Mutating a minibinder against a BRCT domain-containing protein

The target is a BRCT domain-containing protein from Rozella allomycis.

Target sequence: MARTAKFLVALCRGIPILNRKWLEDSAVMNSFQPYDSYYLKDSAAEKKYGFKLRESLKSANENLLFKNIVIYITEGVKPDANTLRTIIQAAGGRIVTELDANINSEEKLIIISCDDDQKIWHEINEMSGLPIHSAEFILTGVLRQKVEFENHILLNK

Starting binder: NEPPREIFDLYERAIRESPRLRRALERVGVTPEFYENLGDQFDEVSEDDQRAFLSFLYRQFPEEFDEAIREFGQ

In silico complex, binder last:
Amino acid sequence: MARTAKFLVALCRGIPILNRKWLEDSAVMNSFQPYDSYYLKDSAAEKKYGFKLRESLKSANENLLFKNIVIYITEGVKPDANTLRTIIQAAGGRIVTELDANINSEEKLIIISCDDDQKIWHEINEMSGLPIHSAEFILTGVLRQKVEFENHILLNK
Amino acid sequence: NEPPREIFDLYERAIRESPRLRRALERVGVTPEFYENLGDQFDEVSEDDQRAFLSFLYRQFPEEFDEAIREFGQ
Repeated sequence: MARTAKFLVALCRGIPILNRKWLEDSAVMNSFQPYDSYYLKDSAAEKKYGFKLRESLKSANENLLFKNIVIYITEGVKPDANTLRTIIQAAGGRIVTELDANINSEEKLIIISCDDDQKIWHEINEMSGLPIHSAEFILTGVLRQKVEFENHILLNK
Repeated sequence: NEPPREIFDLYERAIRESPRLRRALERVGVTPEFYENLGDQFDEVSEDDQRAFLSFLYRQFPEEFDEAIREFGQ
């Protein structure tokens, strides 16, 4: 299983993620098949990233994962900011381009960076007083459908 | 009795262009996002399998497909 933008966006929207055999069987049987036995199965990925796909899809149908989450991403982060933006927005979050952007009282700012951008971490920490997370905050967080404030940390407060 | 290849392009366009057909498909869970993600998730969906599925969808909603094709086919 690849953690593509398409896959993660579909997960955030709670769209059933099925094996293509569902399509084949529905056509052959001339009847829409129940989804139950067709959900994508990848036990290695579920073990590696600590999630259950059916549980994550259920959560995404009930909640917007990044509702009231505001994300600042530094320039060197991979995957690129446009890719991450589509995922974040599908999960109900928003991106800001400045650390001093207006954030209302219900919102929380999350800072995403990478080792290649280490030179600006001191400045970011001085300006915000917030920890710095890797992109795994978004990527693994979407898989798990959890906002993991204490995980994926590159730099503590 | 397989339909001409060109008819499947019209079916796909009908799904993209027709709100009535989209609403019908949504009632059975086949949203545009679902359909697109089904084809891209693991294996490339073969053209034969895509055509079989489109033919199946047409059999479920023939009036909605025919209406959509008439509307954009002018």

The structures and binding effects described here may be plausible, but all are computed and none has been measured.

Round 1. What does N37->I + D43->G do to the starting binder?

Prediction: The pair is predicted to improve binding and is kept. In binder helix 3, N37 only grazes target K6 and A10, whereas isoleucine rests against both, probably suiting alanine's methyl group and lysine's hydrocarbon stem. Binder G43 comes near target R20, and binder L38 gains contact with target L18. Neither mutation can be credited alone.

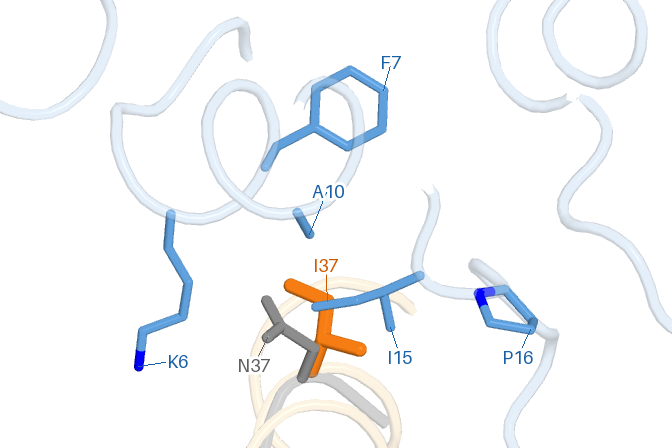
N37->I beside target K6, A10 and I15, with the old side chain gray, the new one orange and target residues blue. These views use one predicted model apiece and draw its polar contacts as dashes; a bond that most other predictions lack is treated as absent in the text.

Round 2. How does F34->Y + F53->L compare with this design, the best so far?

Prediction: The variant is predicted to bind more weakly and is dropped. Binder F34 had nestled among target I15, P16, L18 and W22, and F53, in binder helix 4, against target W22 and L23. The variant cannot be placed reliably, but a buried hydroxyl or a missing ring could each spoil this nonpolar fit.

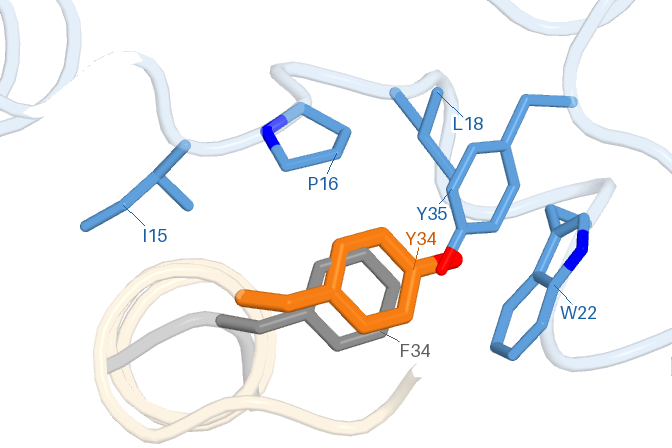
F34->Y overlaid on the earlier pose, among target I15, P16, L18 and W22.

Round 3. What about F34->G + G43->P?

Prediction: These mutations are predicted to impair binding severely, so neither stays. No dependable bound arrangement emerges. Glycine removes the ring that lay between target I15 and W22, while proline, at a position only skimming target R20, may distort binder helix 3.

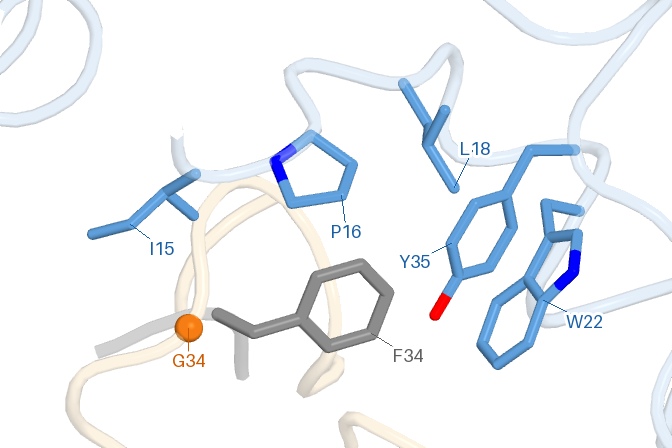
F34->G overlaid on the earlier pose, with target I15, P16, L18 and W22.

Round 4. What follows from L57->E alone?

Prediction: Weaker binding is predicted, and leucine stays. L57, in binder helix 4, leans on target F32, whereas glutamate makes no lasting contact with the target. A charged group is probably a poor substitute for hydrocarbon beside that ring.

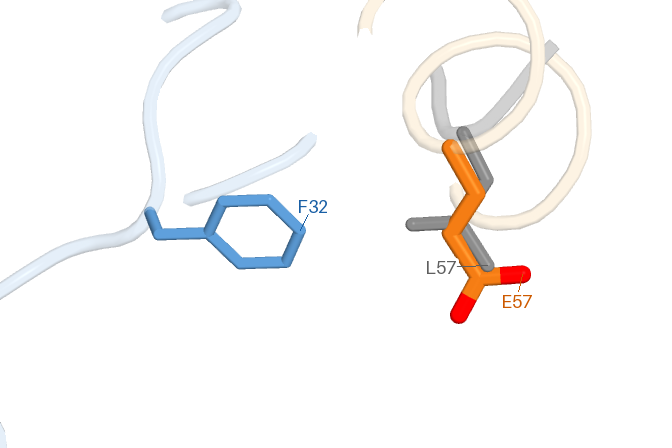
L57->E beside target F32.

Round 5. How does the binder respond to V28->F + F61->Y?

Prediction: It is predicted to bind far more weakly, and both mutations are discarded. V28, in binder helix 2, had rested on target F32, which binder loop residue F61 just reached. Larger side chains may crowd that ring, although the variant's placement is too uncertain to show this.

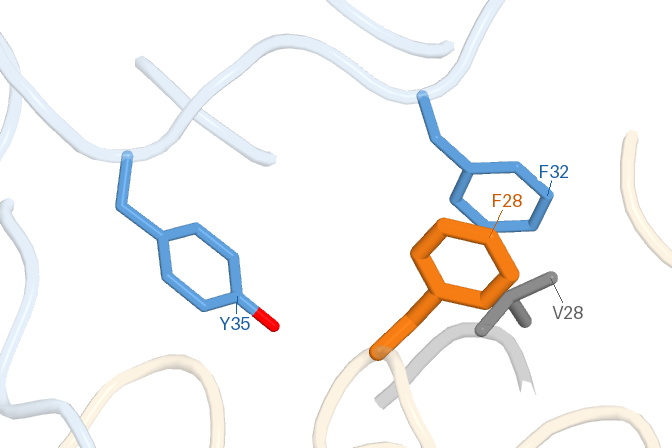
V28->F superimposed on the earlier pose, near target F32 and Y35.

Round 6. What is the effect of V45->Y + F56->L?

Prediction: The pair is predicted to impair binding greatly and is set aside. Binder F56 had spread across target S26, A27, N30, S31 and F32, while binder loop residue V45 brushed target R20 and L23. Leucine offers less surface and tyrosine may be too bulky, but there is no trustworthy complex to check either idea.

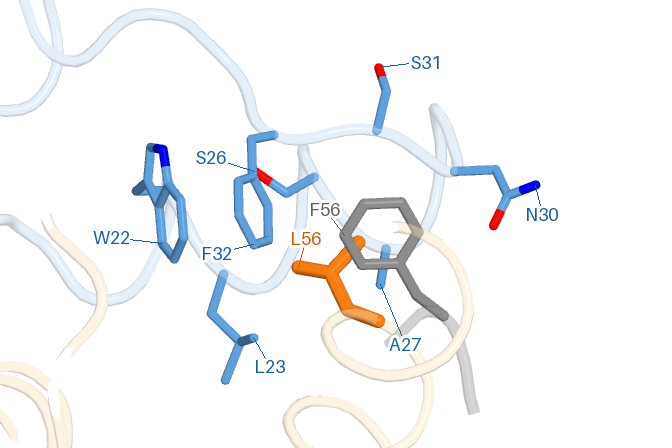
F56->L with target S26, A27, N30, S31 and F32.

Round 7. How does E33->L + Q41->H fare?

Prediction: This variant is predicted to bind more weakly and is not retained. Binder L33 keeps glutamate's contact with target I15 and adds target A10. Binder Q41 had lain against target F7, but histidine only skims target L18, R20 and L40. The looser fit there may outweigh the added contact.

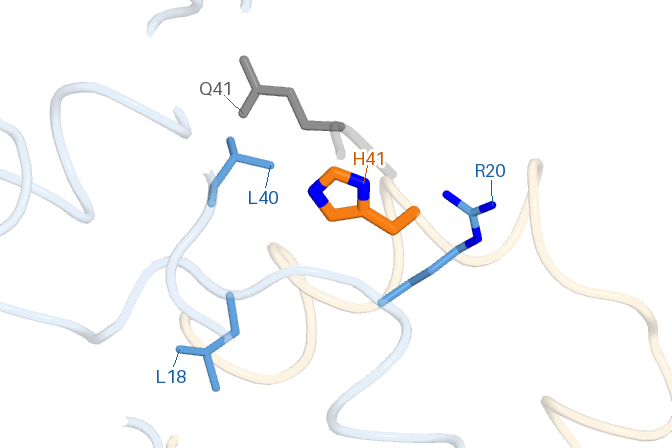
Q41->H near target L18, R20 and L40, with the old binder overlaid on the new pose.

Round 8. What happens with D49->P + F61->I?

Prediction: Much weaker binding is predicted, so the pair is dropped. Binder D49 had formed a salt bridge with target R20, despite lying against the like-charged target E24, and binder F61 had grazed target F32. The new arrangement is uncertain. Proline removes the bridge and may strain helix 4, and losing the ring at 61 could also matter.

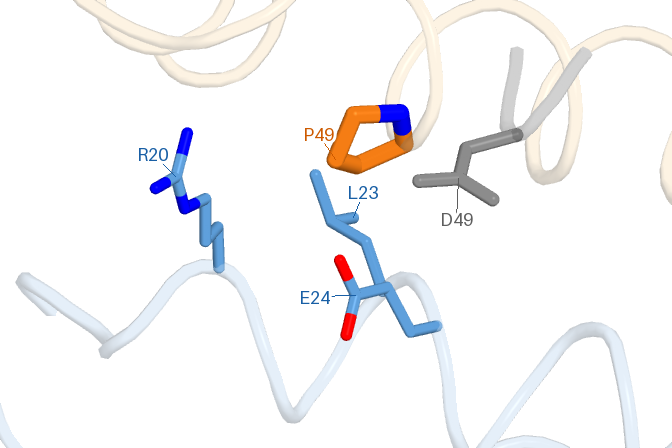
D49->P near target R20, L23 and E24.

Round 9. What does V45->L do by itself?

Prediction: It is predicted to improve binding and joins the best design so far. Where the binder's valine hardly reached target R20 and L23, leucine settles against both and against target E24. An extra carbon plausibly closes a gap without tyrosine's bulk. Other contacts shift too: binder E36 gains a backbone hydrogen bond with target K6, while binder L38 leaves target L18.

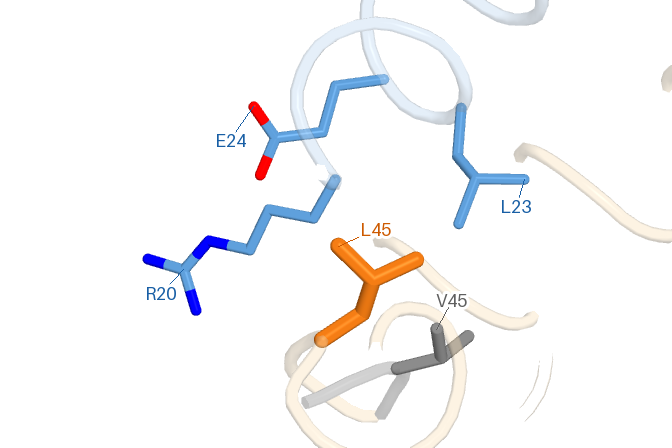
V45->L beside target R20, L23 and E24.

Round 10. Where does E44->R + D49->G lead?

Prediction: The variant is predicted to bind more tightly, and both mutations carry forward. Binder position 44 trades a backbone hydrogen bond with target R20 for a faint contact, and G49 has no steady partner. However, the like-charge pairing of binder D49 with target E24 disappears, and binder Q41 gains contact with target N19 and a hydrogen bond to the backbone of target R20. Less repulsion and a better seated glutamine may both contribute.

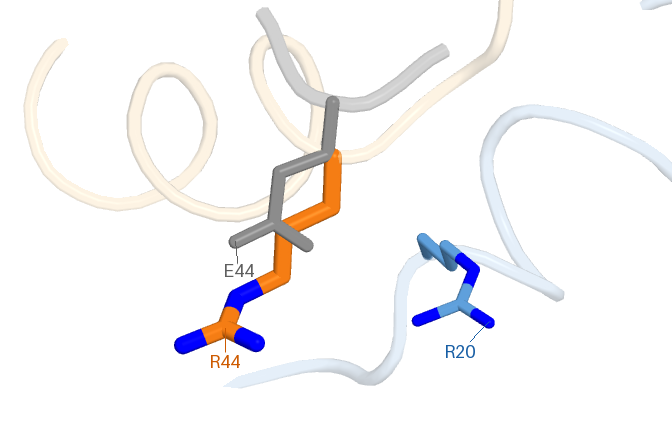
E44->R beside target R20.

Round 11. What comes of L38->I + F53->G?

Prediction: Binding is predicted to be far weaker, and neither mutation is kept. Binder L38 and F53 had both pressed against target W22 and L23. With no reliable pose, the cause can only be inferred: glycine probably leaves a cavity, and isoleucine's branching may fit differently.

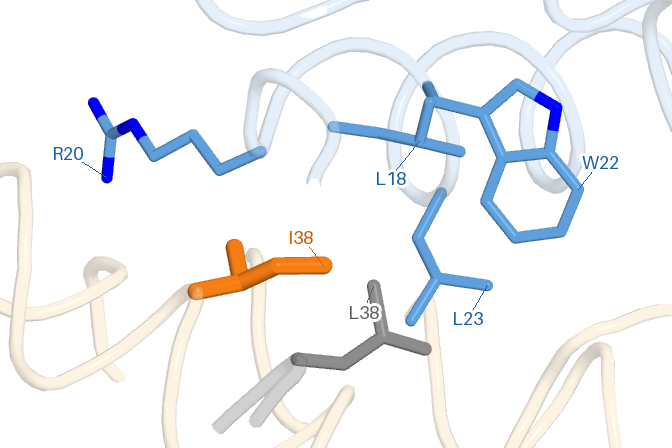
L38->I among target L18, R20, W22 and L23.

Round 12. And I37->M + F56->E?

Prediction: Together they are predicted to impair binding sharply and are discarded. Binder I37 had met target K6, A10 and I17, and binder F56 had covered target S26, A27 and the N30 to F32 loop. Replacing that broad ring with a charge is a likely cost, but the variant has no credible placement and methionine's share is unknown.

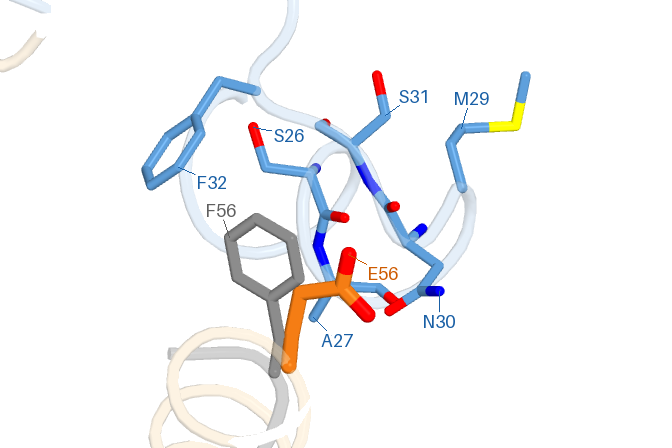
F56->E overlaid on the earlier pose, with target S26, A27, N30 and F32.

Round 13. How does L38->V + Q41->N compare with the best design so far?

Prediction: It is predicted to bind much more weakly and is left behind. Binder V38 retains contact with target L23 but loses target W22. Binder N41 still meets target R20, but loses target N19 and moves its hydrogen bond from the backbone of R20 to that of target L18. Both side chains are a carbon shorter, suggesting that reach matters here.

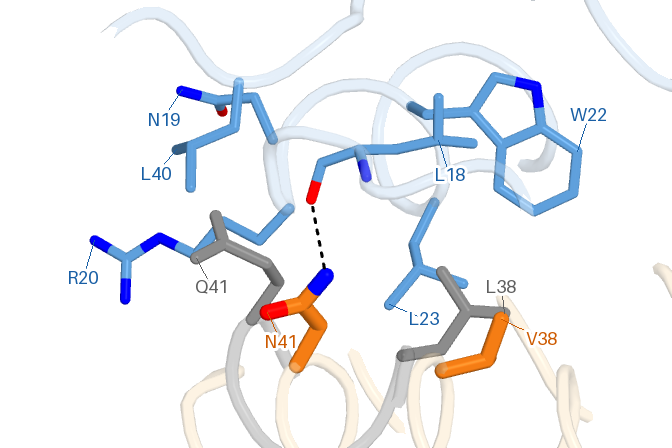
L38->V + Q41->N with target L18, N19, R20, W22 and L23.

Round 14. What results from E17->R + G43->D?

Prediction: The pair is predicted to improve binding and is adopted, restoring the original D43. Neither binder position, in helices 1 and 3, has a steady target contact before or after. Binder F42 takes over from L38 against target L23, while binder Q60 loses its hydrogen bond to target N30 and binder F61 leaves target F32. These contacts do not explain the gain.

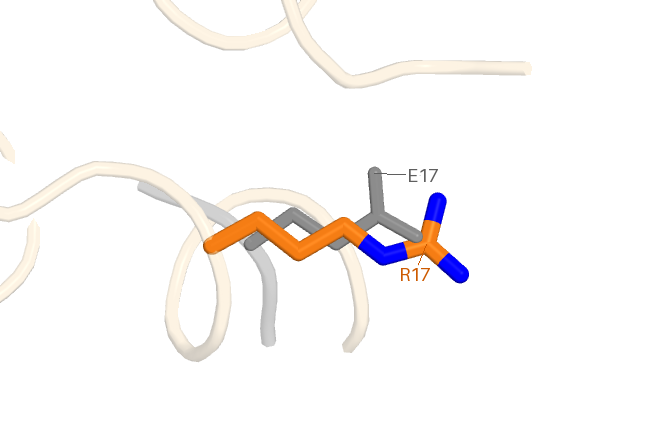
E17->R with the old binder overlaid on the new pose and no target residue near enough to draw.

Round 15. What does V28->P do?

Prediction: This mutation is predicted to impair binding severely, so valine remains. Binder V28 had rested against target F32, whereas proline merely brushes target Y35, and binder V30 loses F32 as well. Proline may distort helix 2 and the following loop. Gains elsewhere, including a salt bridge from binder E33 to target R13, apparently do not compensate.

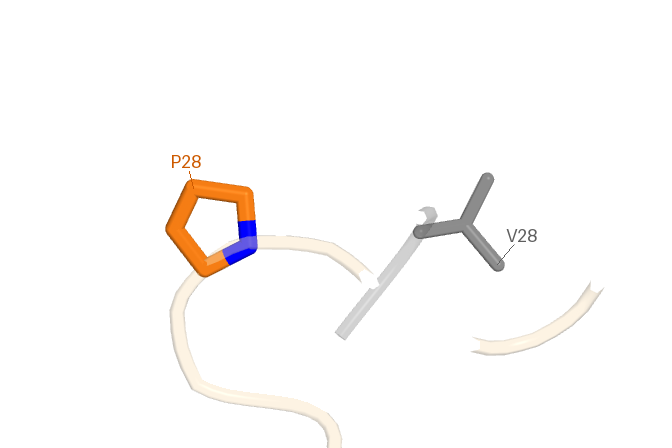
V28->P with the old binder superimposed on the new pose and no target residue within drawing range.

Round 16. How does the design fare with E33->N + F34->R?

Prediction: It is predicted to bind far more weakly, and the pair is rejected. Binder E33 had touched target I15, and binder F34 target I15, P16, L18, W22 and Y35. Neither replacement holds a steady contact. Arginine's charge probably suits this nonpolar patch poorly, though F34 is never mutated alone.

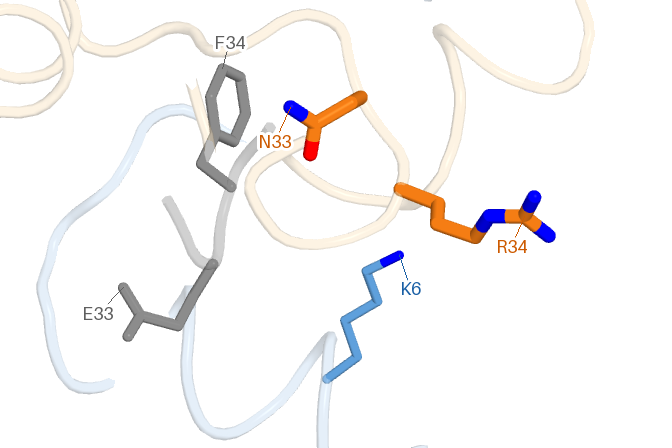
E33->N + F34->R with target K6, the old binder overlaid on the new pose.

Round 17. What is the outcome of I37->A + F56->L?

Prediction: These mutations are predicted to impair binding and are not kept. Binder I37 had sat against target K6 and A10, but alanine only grazes target K6 and I15. Binder L56 reaches the same residues as phenylalanine, yet neighboring L57 loses target F32. Smaller side chains probably give a looser fit.

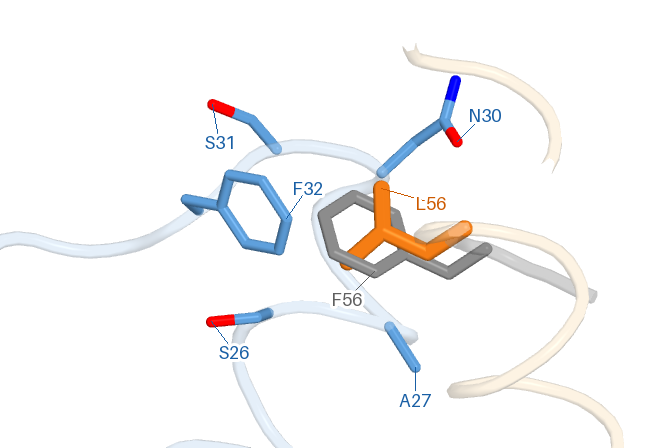
F56->L beside target S26, A27, N30, S31 and F32.

The best design overall comes from round 14 and is predicted to bind far more tightly than the starting binder. It carries E17->R + N37->I + E44->R + V45->L + D49->G.

Final binder: NEPPREIFDLYERAIRRSPRLRRALERVGVTPEFYEILGDQFDRLSEDGQRAFLSFLYRQFPEEFDEAIREFGQ

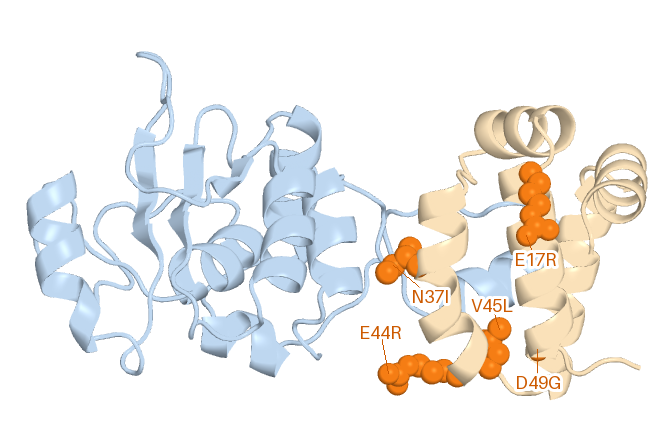
The final complex, with the target pale blue, the binder pale orange and side chains that differ from the start as orange spheres.

The predictions favor a nonpolar core carried by binder helices 3 and 4: F34 against target I15, P16, L18, W22 and Y35, L38 and F53 against target W22, and F56 across target S26, A27 and N30 to F32. Support for these comes from paired mutations. Single mutations more directly favor binder V28 and L57 beside target F32, and leucine over valine at binder position 45, against target R20, L23 and E24.

Around that core, the favored binder has isoleucine at 37 against target K6 and A10, and a glutamine at 41 long enough to hydrogen bond to the backbone of target R20. It also retains a salt bridge from binder D40 to target K6 and a hydrogen bond from binder R59 to target N30, neither tested by mutation. The predictions argue against charging or shrinking the core side chains, adding bulk around target F32, placing proline in the interface helices and, more tentatively, leaving an acidic side chain beside target E24.